An isoleucine sits in a short loop between helices, offering a greasy side chain amid exposed backbone groups. It belongs to our target, an ABC transmembrane type-1 domain-containing protein from Rhodobacterales. The flanking helices complete the site with a mix of polar and hydrophobic residues.

Target: MGALLPLFRILPPLLVFYGTLLTFANIVALRNTASIGGGIDASILTELRITYLTGLVQTFDGMFYYFALAALVTAANRYLEKEFG

Starting nanobody: QVQLQESGGGLVQAGGSLRLSCAASEHIDDILFTGWFRQAPGKEREFVAAIFWKSGSTYYADSVKGRFTISRDNAKRTQYLQMSSLKPEDTAVYYCAAYTNSFDGGRYYNETYWGQGTQVTVSS

This is the structural model for those sequences.
């Protein structure tokens, strides 16, 4: 218990930080995909827009996953401190 | 390093045909689409044709519809542009391109690869 508690205290902010960085990196990559369509025929734009929108959904799903995990670890830390601290 | 190499360009009379090839130096994963662009002297590069790798859907600029056909041979890592009924206004340097988009470990990666270009000249 004592060896794991410092890890559980630092893990929530690390998860939030990583989720934020991942979101930023994915948005940059998705913008590059969308910019390809700006110089291409209108018929191809629909397929590229679907790719972009799907990628945004996946990106925010990923961010939500890490933020939710950070919140669950935080709640677990508070419970353990209350019960055993 | 992935490199794309065009071939098949040259001089042809109006009404003639050429077949351009674009070969990749190594296997490319997660291709979204591949295609051809062209640039005539003094003009901006313009879209010619594309093929989406998964669906096989093809798209063409209005100026080439019915005359050009894009295809691919996955076994040889090669795509082709069959040009027919060529006109002097088709004269340009033709570039092949490949666009990749992958989602791995929760992260998007994309790359664009360009060939060096091949000259197509259509005389009247």
């Amino acid at each position: 218990m004592g060896a794991l508690l410092p890890l559980f205290r630092i893990l929530p902010p690390l998860l939030v930080f990583y989720g934020t960085l991942l979101t930023f990196a994915n948005i940059v990559a998705l913008r590059n995909t969308a910019s390809i369509g700006g110089g291409i025929d209108a018929s191809i734009l629909t397929e590229l827009r679907i790719t972009y929108l799907t990628g945004l959904v996946q990106t925010f799903d990923g961010m939500f996953y890490y933020f939710a995990l950070a919140a669950l670890v935080t709640a677990a830390n508070r419970y353990l401190e209350k019960e055993f601290g | 390093q992935v490199q794309l190499q065009e071939s098949g360009g040259g001089l042809v009379q109006a009404g003639g045909s050429l077949r351009l090839s674009c070969a990749a130096s190594e296997h490319i994963d997660d291709i979204l689409f591949t295609g051809w662009f062209r640039q005539a002297p003094g003009k901006e590069r313009e879209f010619v044709a594309a093929i989406f790798w998964k669906s096989g859907s093809t798209y063409y600029a209005d100026s080439v519809k019915g005359r050009f056909t894009i295809s691919r041979d996955n076994a040889k890592r090669t795509q082709y542009l069959q040009m027919s009924s060529l006109k002097p206004e088709d004269t340009a340097v033709y570039y092949c391109a490949a666009y990749t988009n992958s989602f791995d470990g929760g992260r998007y990666y994309n790359e664009t690869y360009w060939g060096q270009g091949t000259q197509v000249t259509v005389s009247s």

Numbering runs sequentially along each chain, without an antibody scheme. Every structure and outcome here is computed, not measured. Each design makes a few swaps in the parent sequence, the best binder so far.

At the start, the nanobody's CDR1 loop and framework meet target I36 and I40, CDR2 meets target S43, I44 and E47, and CDR3 reaches target N26, L30 and Q58.

## Design 1: A50G/N110L

Problem: How does A50G/N110L affect binding?

Solution: Negatively, the prediction says. In CDR3, leucine cannot replace N110's hydrogen bond to the target's A29 backbone. In CDR2, glycine gives up a faint touch on target I44. Either loss could matter.

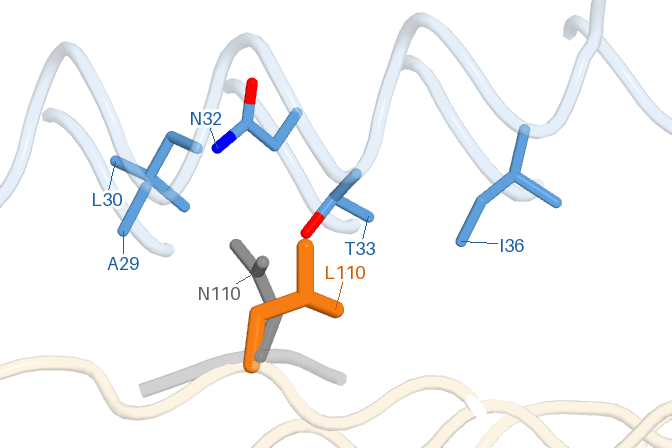
N110L near target A29 and T33, with the old side chain gray, the new one orange and target residues blue. Throughout, dashed lines are the polar contacts of just the one model drawn; the discussion ignores those that don't recur across predictions.

## Design 2: F52A/Y59N/Y108E

Problem: Is a colleague right that F52A/Y59N/Y108E binds more poorly than the parent sequence?

Solution: Yes, predicted binding is far worse. F52 and Y59 normally cover target I44 and E47, while Y108 lies against target N26, L30, G55 and Q58. With all three rings gone, no reliable pose emerges, plausibly because so much packing surface is lost.

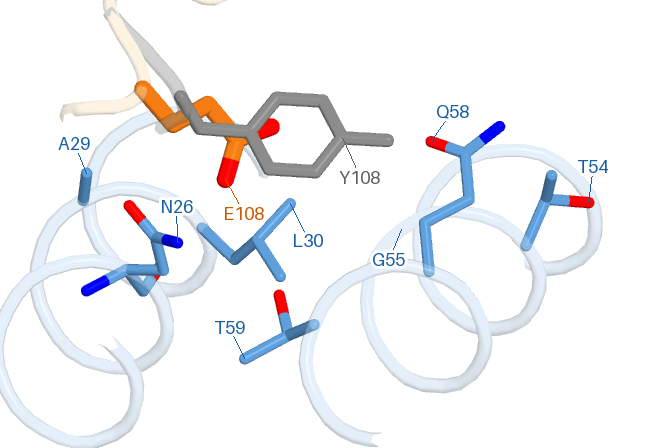
Y108E near target N26, L30 and Q58.

## Design 3: F33L/F103I/R107Y

Problem: Would you expect F33L/F103I/R107Y to help engage the target?

Solution: No, it should hinder engagement. In the parent sequence, F33 rests on target I36 and I40, F103 on target Q58, and R107 on target L22. The variant cannot be placed with confidence, so the culprit stays unclear.

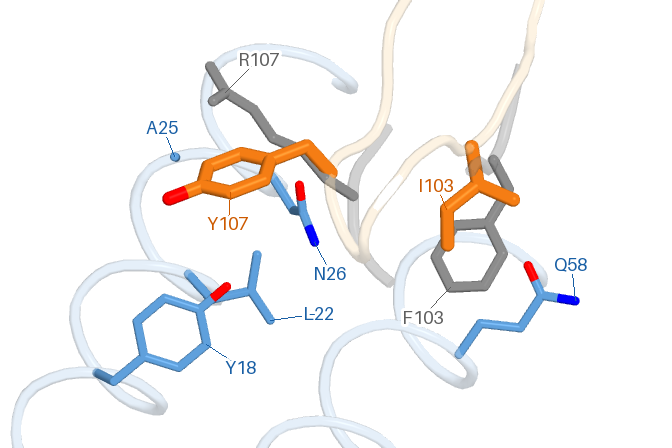
R107Y and F103I near target L22 and Q58.

## Design 4: S57T/R107K

Problem: Is S57T/R107K bad news for binding?

Solution: Neither good nor bad, as modelled. T57 in CDR2 gains a hydrogen bond to target E47, and lysine leans on target L22 as arginine did. The extra bond brings no clear benefit, and the parent sequence stays.

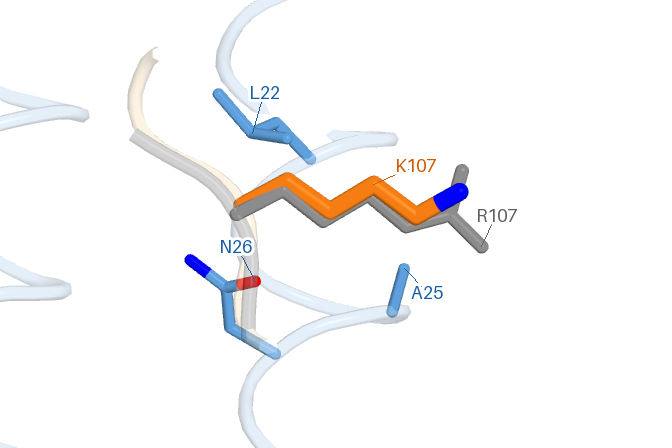
R107K beside target L22.

## Design 5: S57N/Y99K

Problem: Is S57N/Y99K worth pursuing?

Solution: Yes, it is predicted to bind better. N57 hydrogen-bonds to target E47, which serine only grazed. In CDR3, Y99 lay on target I36, whereas K99 bonds to the backbone of target N32 and S35. Framework F37 moves from target I40 onto I36.

A lysine amine suits exposed loop carbonyls, which may explain the gain, though neither swap is tested alone. This becomes the parent sequence.

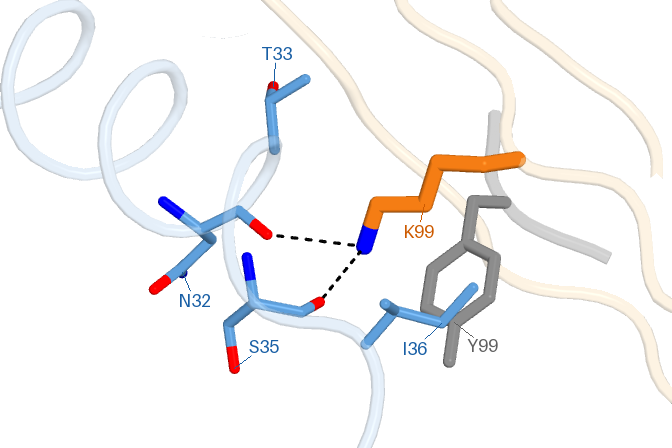
Y99K beside target N32, T33, S35 and I36.

## Design 6: F33E/N101V

Problem: Would F33E/N101V hurt the binder's grip?

Solution: No, the computed grip improves. F33 packed against target I36 and L48. Glutamate nestles against target S35 and I36 and hydrogen-bonds to the I36 backbone, something phenylalanine's ring cannot do. V101, like the asparagine it replaces, makes only slight contact.

The pose shifts, bringing binder A50 onto target I36 and binder F47 and Y59 onto target G37. A closer fit around the loop seems the likely benefit. Both swaps carry forward.

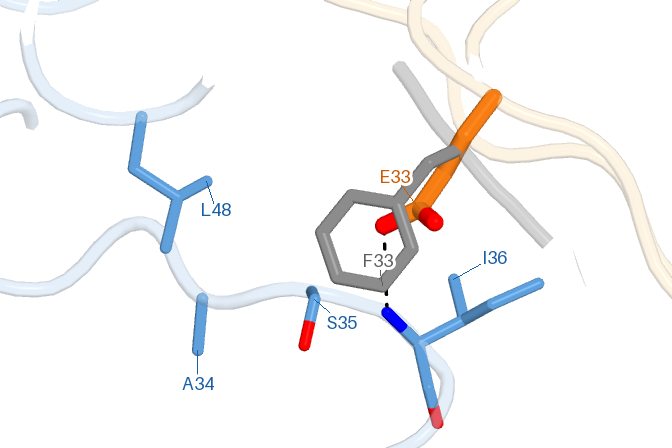
F33E beside target S35 and I36.

## Design 7: K99R/G106D/N110G

Problem: What impact does K99R/G106D/N110G have on binding?

Solution: A strongly negative one, most likely. R99 keeps lysine's current contacts with target A34 and I36. D106 retains the backbone bond to target N26 and adds one to target Y66, while G110 loses a faint touch on target T33. Binder A50 slips off target I36, but these changes hardly explain so large a drop.

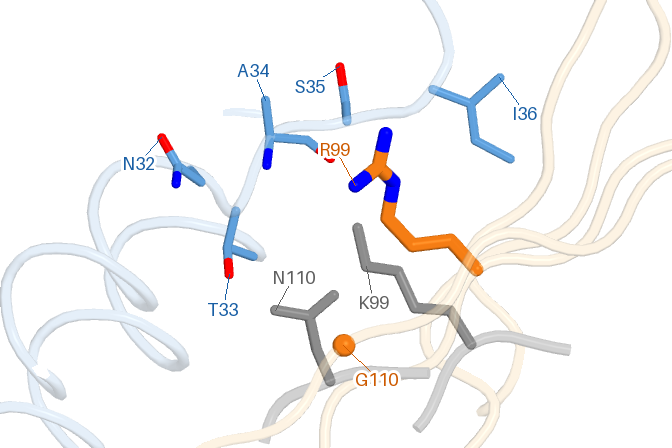
K99R and N110G near target T33, A34 and I36.

## Design 8: E33Y/K99D/R107T

Problem: My colleague thinks E33Y/K99D/R107T binds more poorly than the parent sequence. True?

Solution: Yes, by a wide predicted margin. Y33 and D99 lose the bonds to the backbone of target I36 and A34, and T107 merely brushes target L22 and N26. The pose shifts, pulling binder F37 and A50 off target I36. Aspartate is probably a poor partner for carbonyls that welcomed lysine.

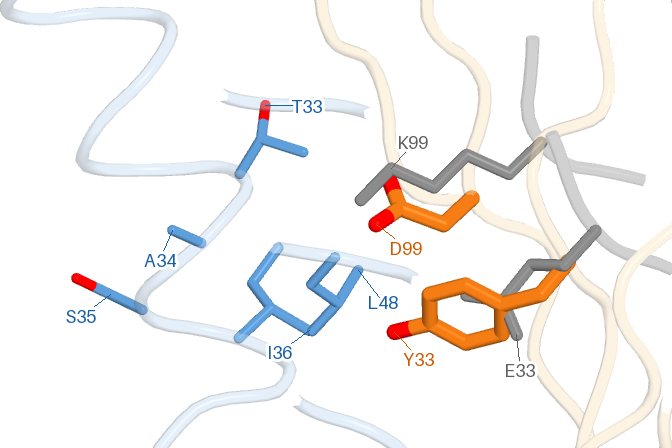
E33Y and K99D near target A34, S35 and I36.

## Design 9: L32N/G35L/Y108H

Problem: Should L32N/G35L/Y108H help engagement?

Solution: No, it should hinder it badly. In CDR1, N32 hydrogen-bonds to target T51 where leucine packed, and L35 presses on target I36. H108 stays against target N26 and L30 but loses tyrosine's bond to target T33. The pose shifts and E33 lets go of the loop, perhaps crowded out by the leucine replacing glycine.

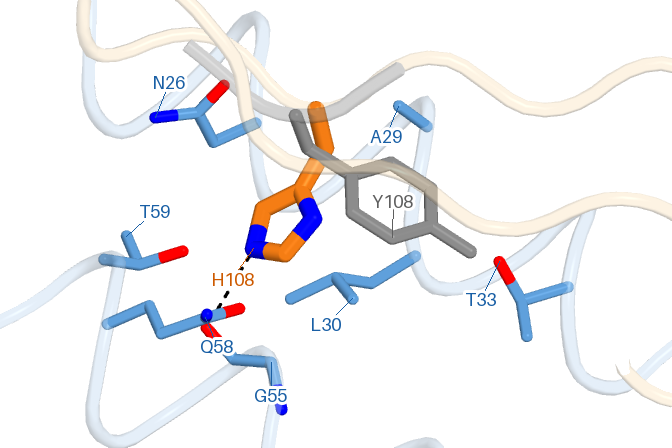
Y108H among target N26, L30, T33 and Q58.

## Design 10: L32F/G35P/V101L

Problem: Does L32F/G35P/V101L spell bad news for binding?

Solution: Yes, in the prediction. The larger F32 and L101 add packing on target T33, but P35 makes no lasting contact. E33 loses its bond to target I36, and A50 its packing there. The added hydrophobic contact apparently cannot compensate for a disturbed hold on the loop.

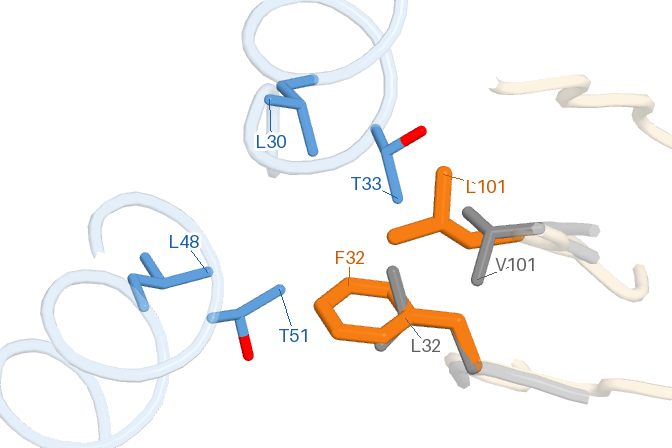
L32F and V101L near target T33 and T51, with the old binder laid onto the new pose.

## Design 11: T100S/S102G/R107V

Problem: Is T100S/S102G/R107V worth pursuing for binding?

Solution: Yes, modelled binding is better. The contacts don't say why: positions 100 and 102 have no steady target partner before or after, and V107 only skims target L22, where arginine packed. Smaller residues may let CDR3 settle more comfortably. All three join the parent sequence.

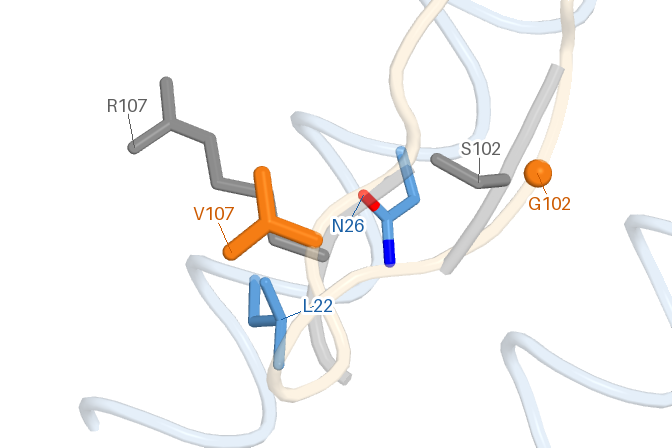
R107V and S102G, with target L22 and N26.

## Design 12: T34V/G106K/T112E

Problem: Would T34V/G106K/T112E loosen the grip?

Solution: No, predicted binding holds steady. K106 keeps the backbone bond to target N26 and stretches across target G62, Y65 and Y66, so there is room for a long side chain. V34 and E112 only graze target I36. The parent sequence stays.

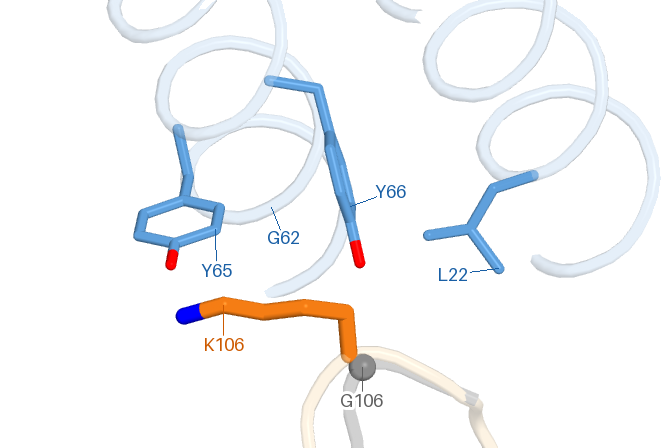
G106K near target G62, Y65 and Y66.

## Design 13: N57R/Y108I

Problem: How would you describe the effect of N57R/Y108I?

Solution: Very negative, most likely. R57 trades asparagine's hydrogen bond, by now to target S43, for a salt bridge with target E47. I108 still packs on target N26, A29 and L30, but has no hydroxyl for target T33. Losing the tyrosine may be the cost, though arginine could share the blame.

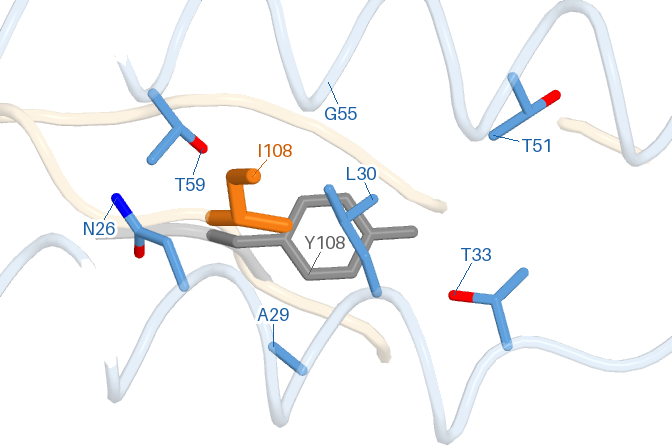
Y108I among target N26, A29, L30 and T33.

## Design 14: L32I/N110D

Problem: Is my colleague right to think L32I/N110D binds more poorly than the parent sequence?

Solution: No, computed binding is comparable. Binder I32 sits as lightly on target T51 as leucine did. D110 turns a faint contact with target T33 into a hydrogen bond, perhaps offset by the cost of stripping water from a charge. Neither swap is kept.

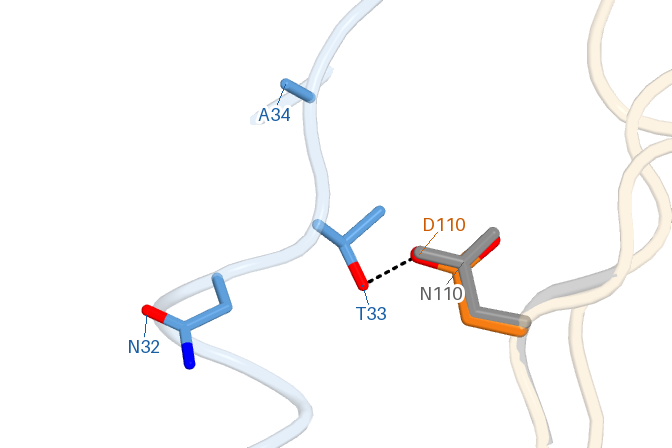
N110D beside target N32 and T33.

## Design 15: G35I/G106Q/V107Q

Problem: Would you expect G35I/G106Q/V107Q to aid engagement?

Solution: No, expect a large setback. Q106 adds a bond to target Y66, and Q107 remains as peripheral as valine. Binder I35 packs on target I36, but E33 and A50 lose their packing there. With leucine and proline also faring poorly, position 35 seems to need glycine's small size or flexibility.

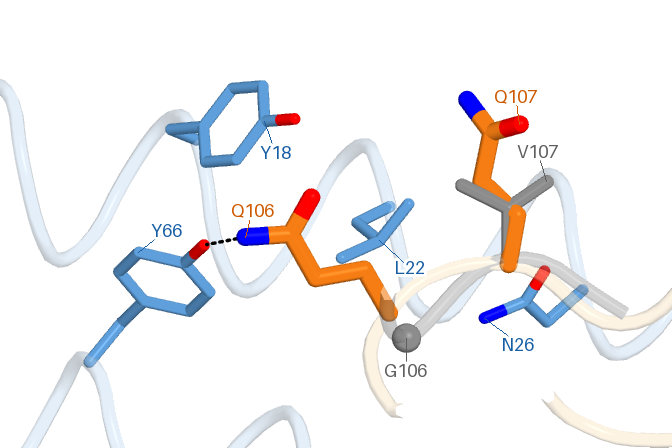
G106Q and V107Q near target L22, N26 and Y66.

## Design 16: E33Y/N57S

Problem: Is E33Y/N57S bad news for the binder?

Solution: Yes, very bad news for predicted binding. Y33 abandons target S35 and I36, only brushing I40 and L48, and S57 loses the bond to target S43. The pose shifts, taking binder F47 and Y59 off target G37. K99 is retained this time, so lysine alone seems unable to preserve the fit.

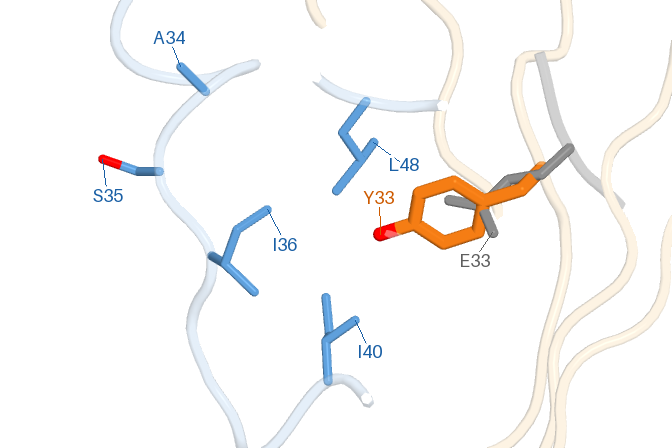
E33Y near target S35, I36, I40 and L48.

## Design 17: E33T/F103L

Problem: Is the E33T/F103L variant one to pursue?

Solution: No, it is predicted to bind far worse, with no dependable pose. Threonine may be too short to reach the target's I36 backbone, and leucine lacks the flat face that F103 lays on target G55 and Q58.

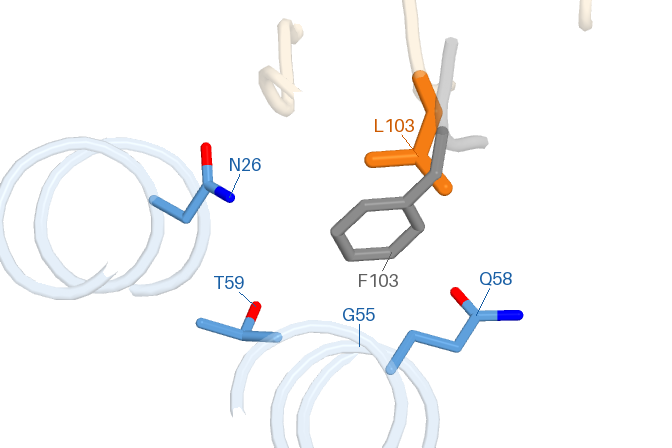
F103L near target G55 and Q58.

## What this target wants

Design 11 is the overall best, with a confidently modelled interface and far better predicted binding than the start. It carries F33E/S57N/Y99K/T100S/N101V/S102G/R107V.

Final nanobody: QVQLQESGGGLVQAGGSLRLSCAASEHIDDILETGWFRQAPGKEREFVAAIFWKSGNTYYADSVKGRFTISRDNAKRTQYLQMSSLKPEDTAVYYCAAKSVGFDGGVYYNETYWGQGTQVTVSS

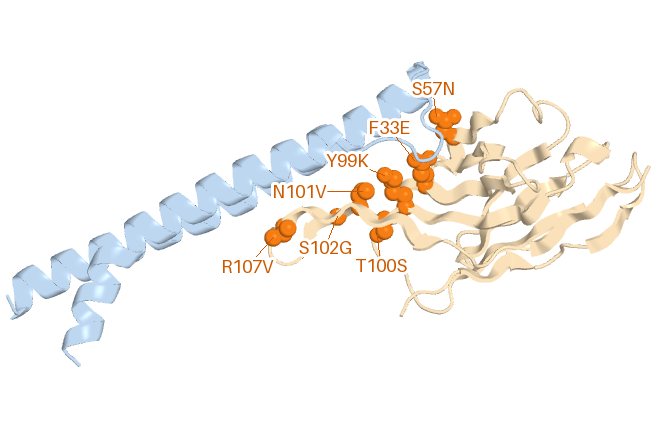
The final complex, with the target pale blue, the binder pale orange and side chains that differ from the start as orange spheres.

The predictions favor a close hold on the target's loop. Binder E33 bonds to the I36 backbone, while binder F37, A50 and K99 surround that isoleucine's side chain. Binder F47 and Y59 cover target G37, and binder position 35 appears best left as glycine.

On the helices, they favor aromatic packing supported by neutral hydrogen bonds. Binder F52 and Y59 rest on target I44, F103 on target G55 and Q58, and Y108 on target N26, A29 and L30. Binder S55 and N57 bond to target E47 and S43, and the CDR3 backbone bonds to target N26. Binder position 107 can be small.

Since the swaps come in groups, individual roles remain inferences. Still, the predictions argue against replacing E33, adding bulk at 35, making 99 acidic or removing the rings at 52, 59, 103 and 108. Extra contacts at the edges bring little predicted benefit, especially when the hold on target I36 slips.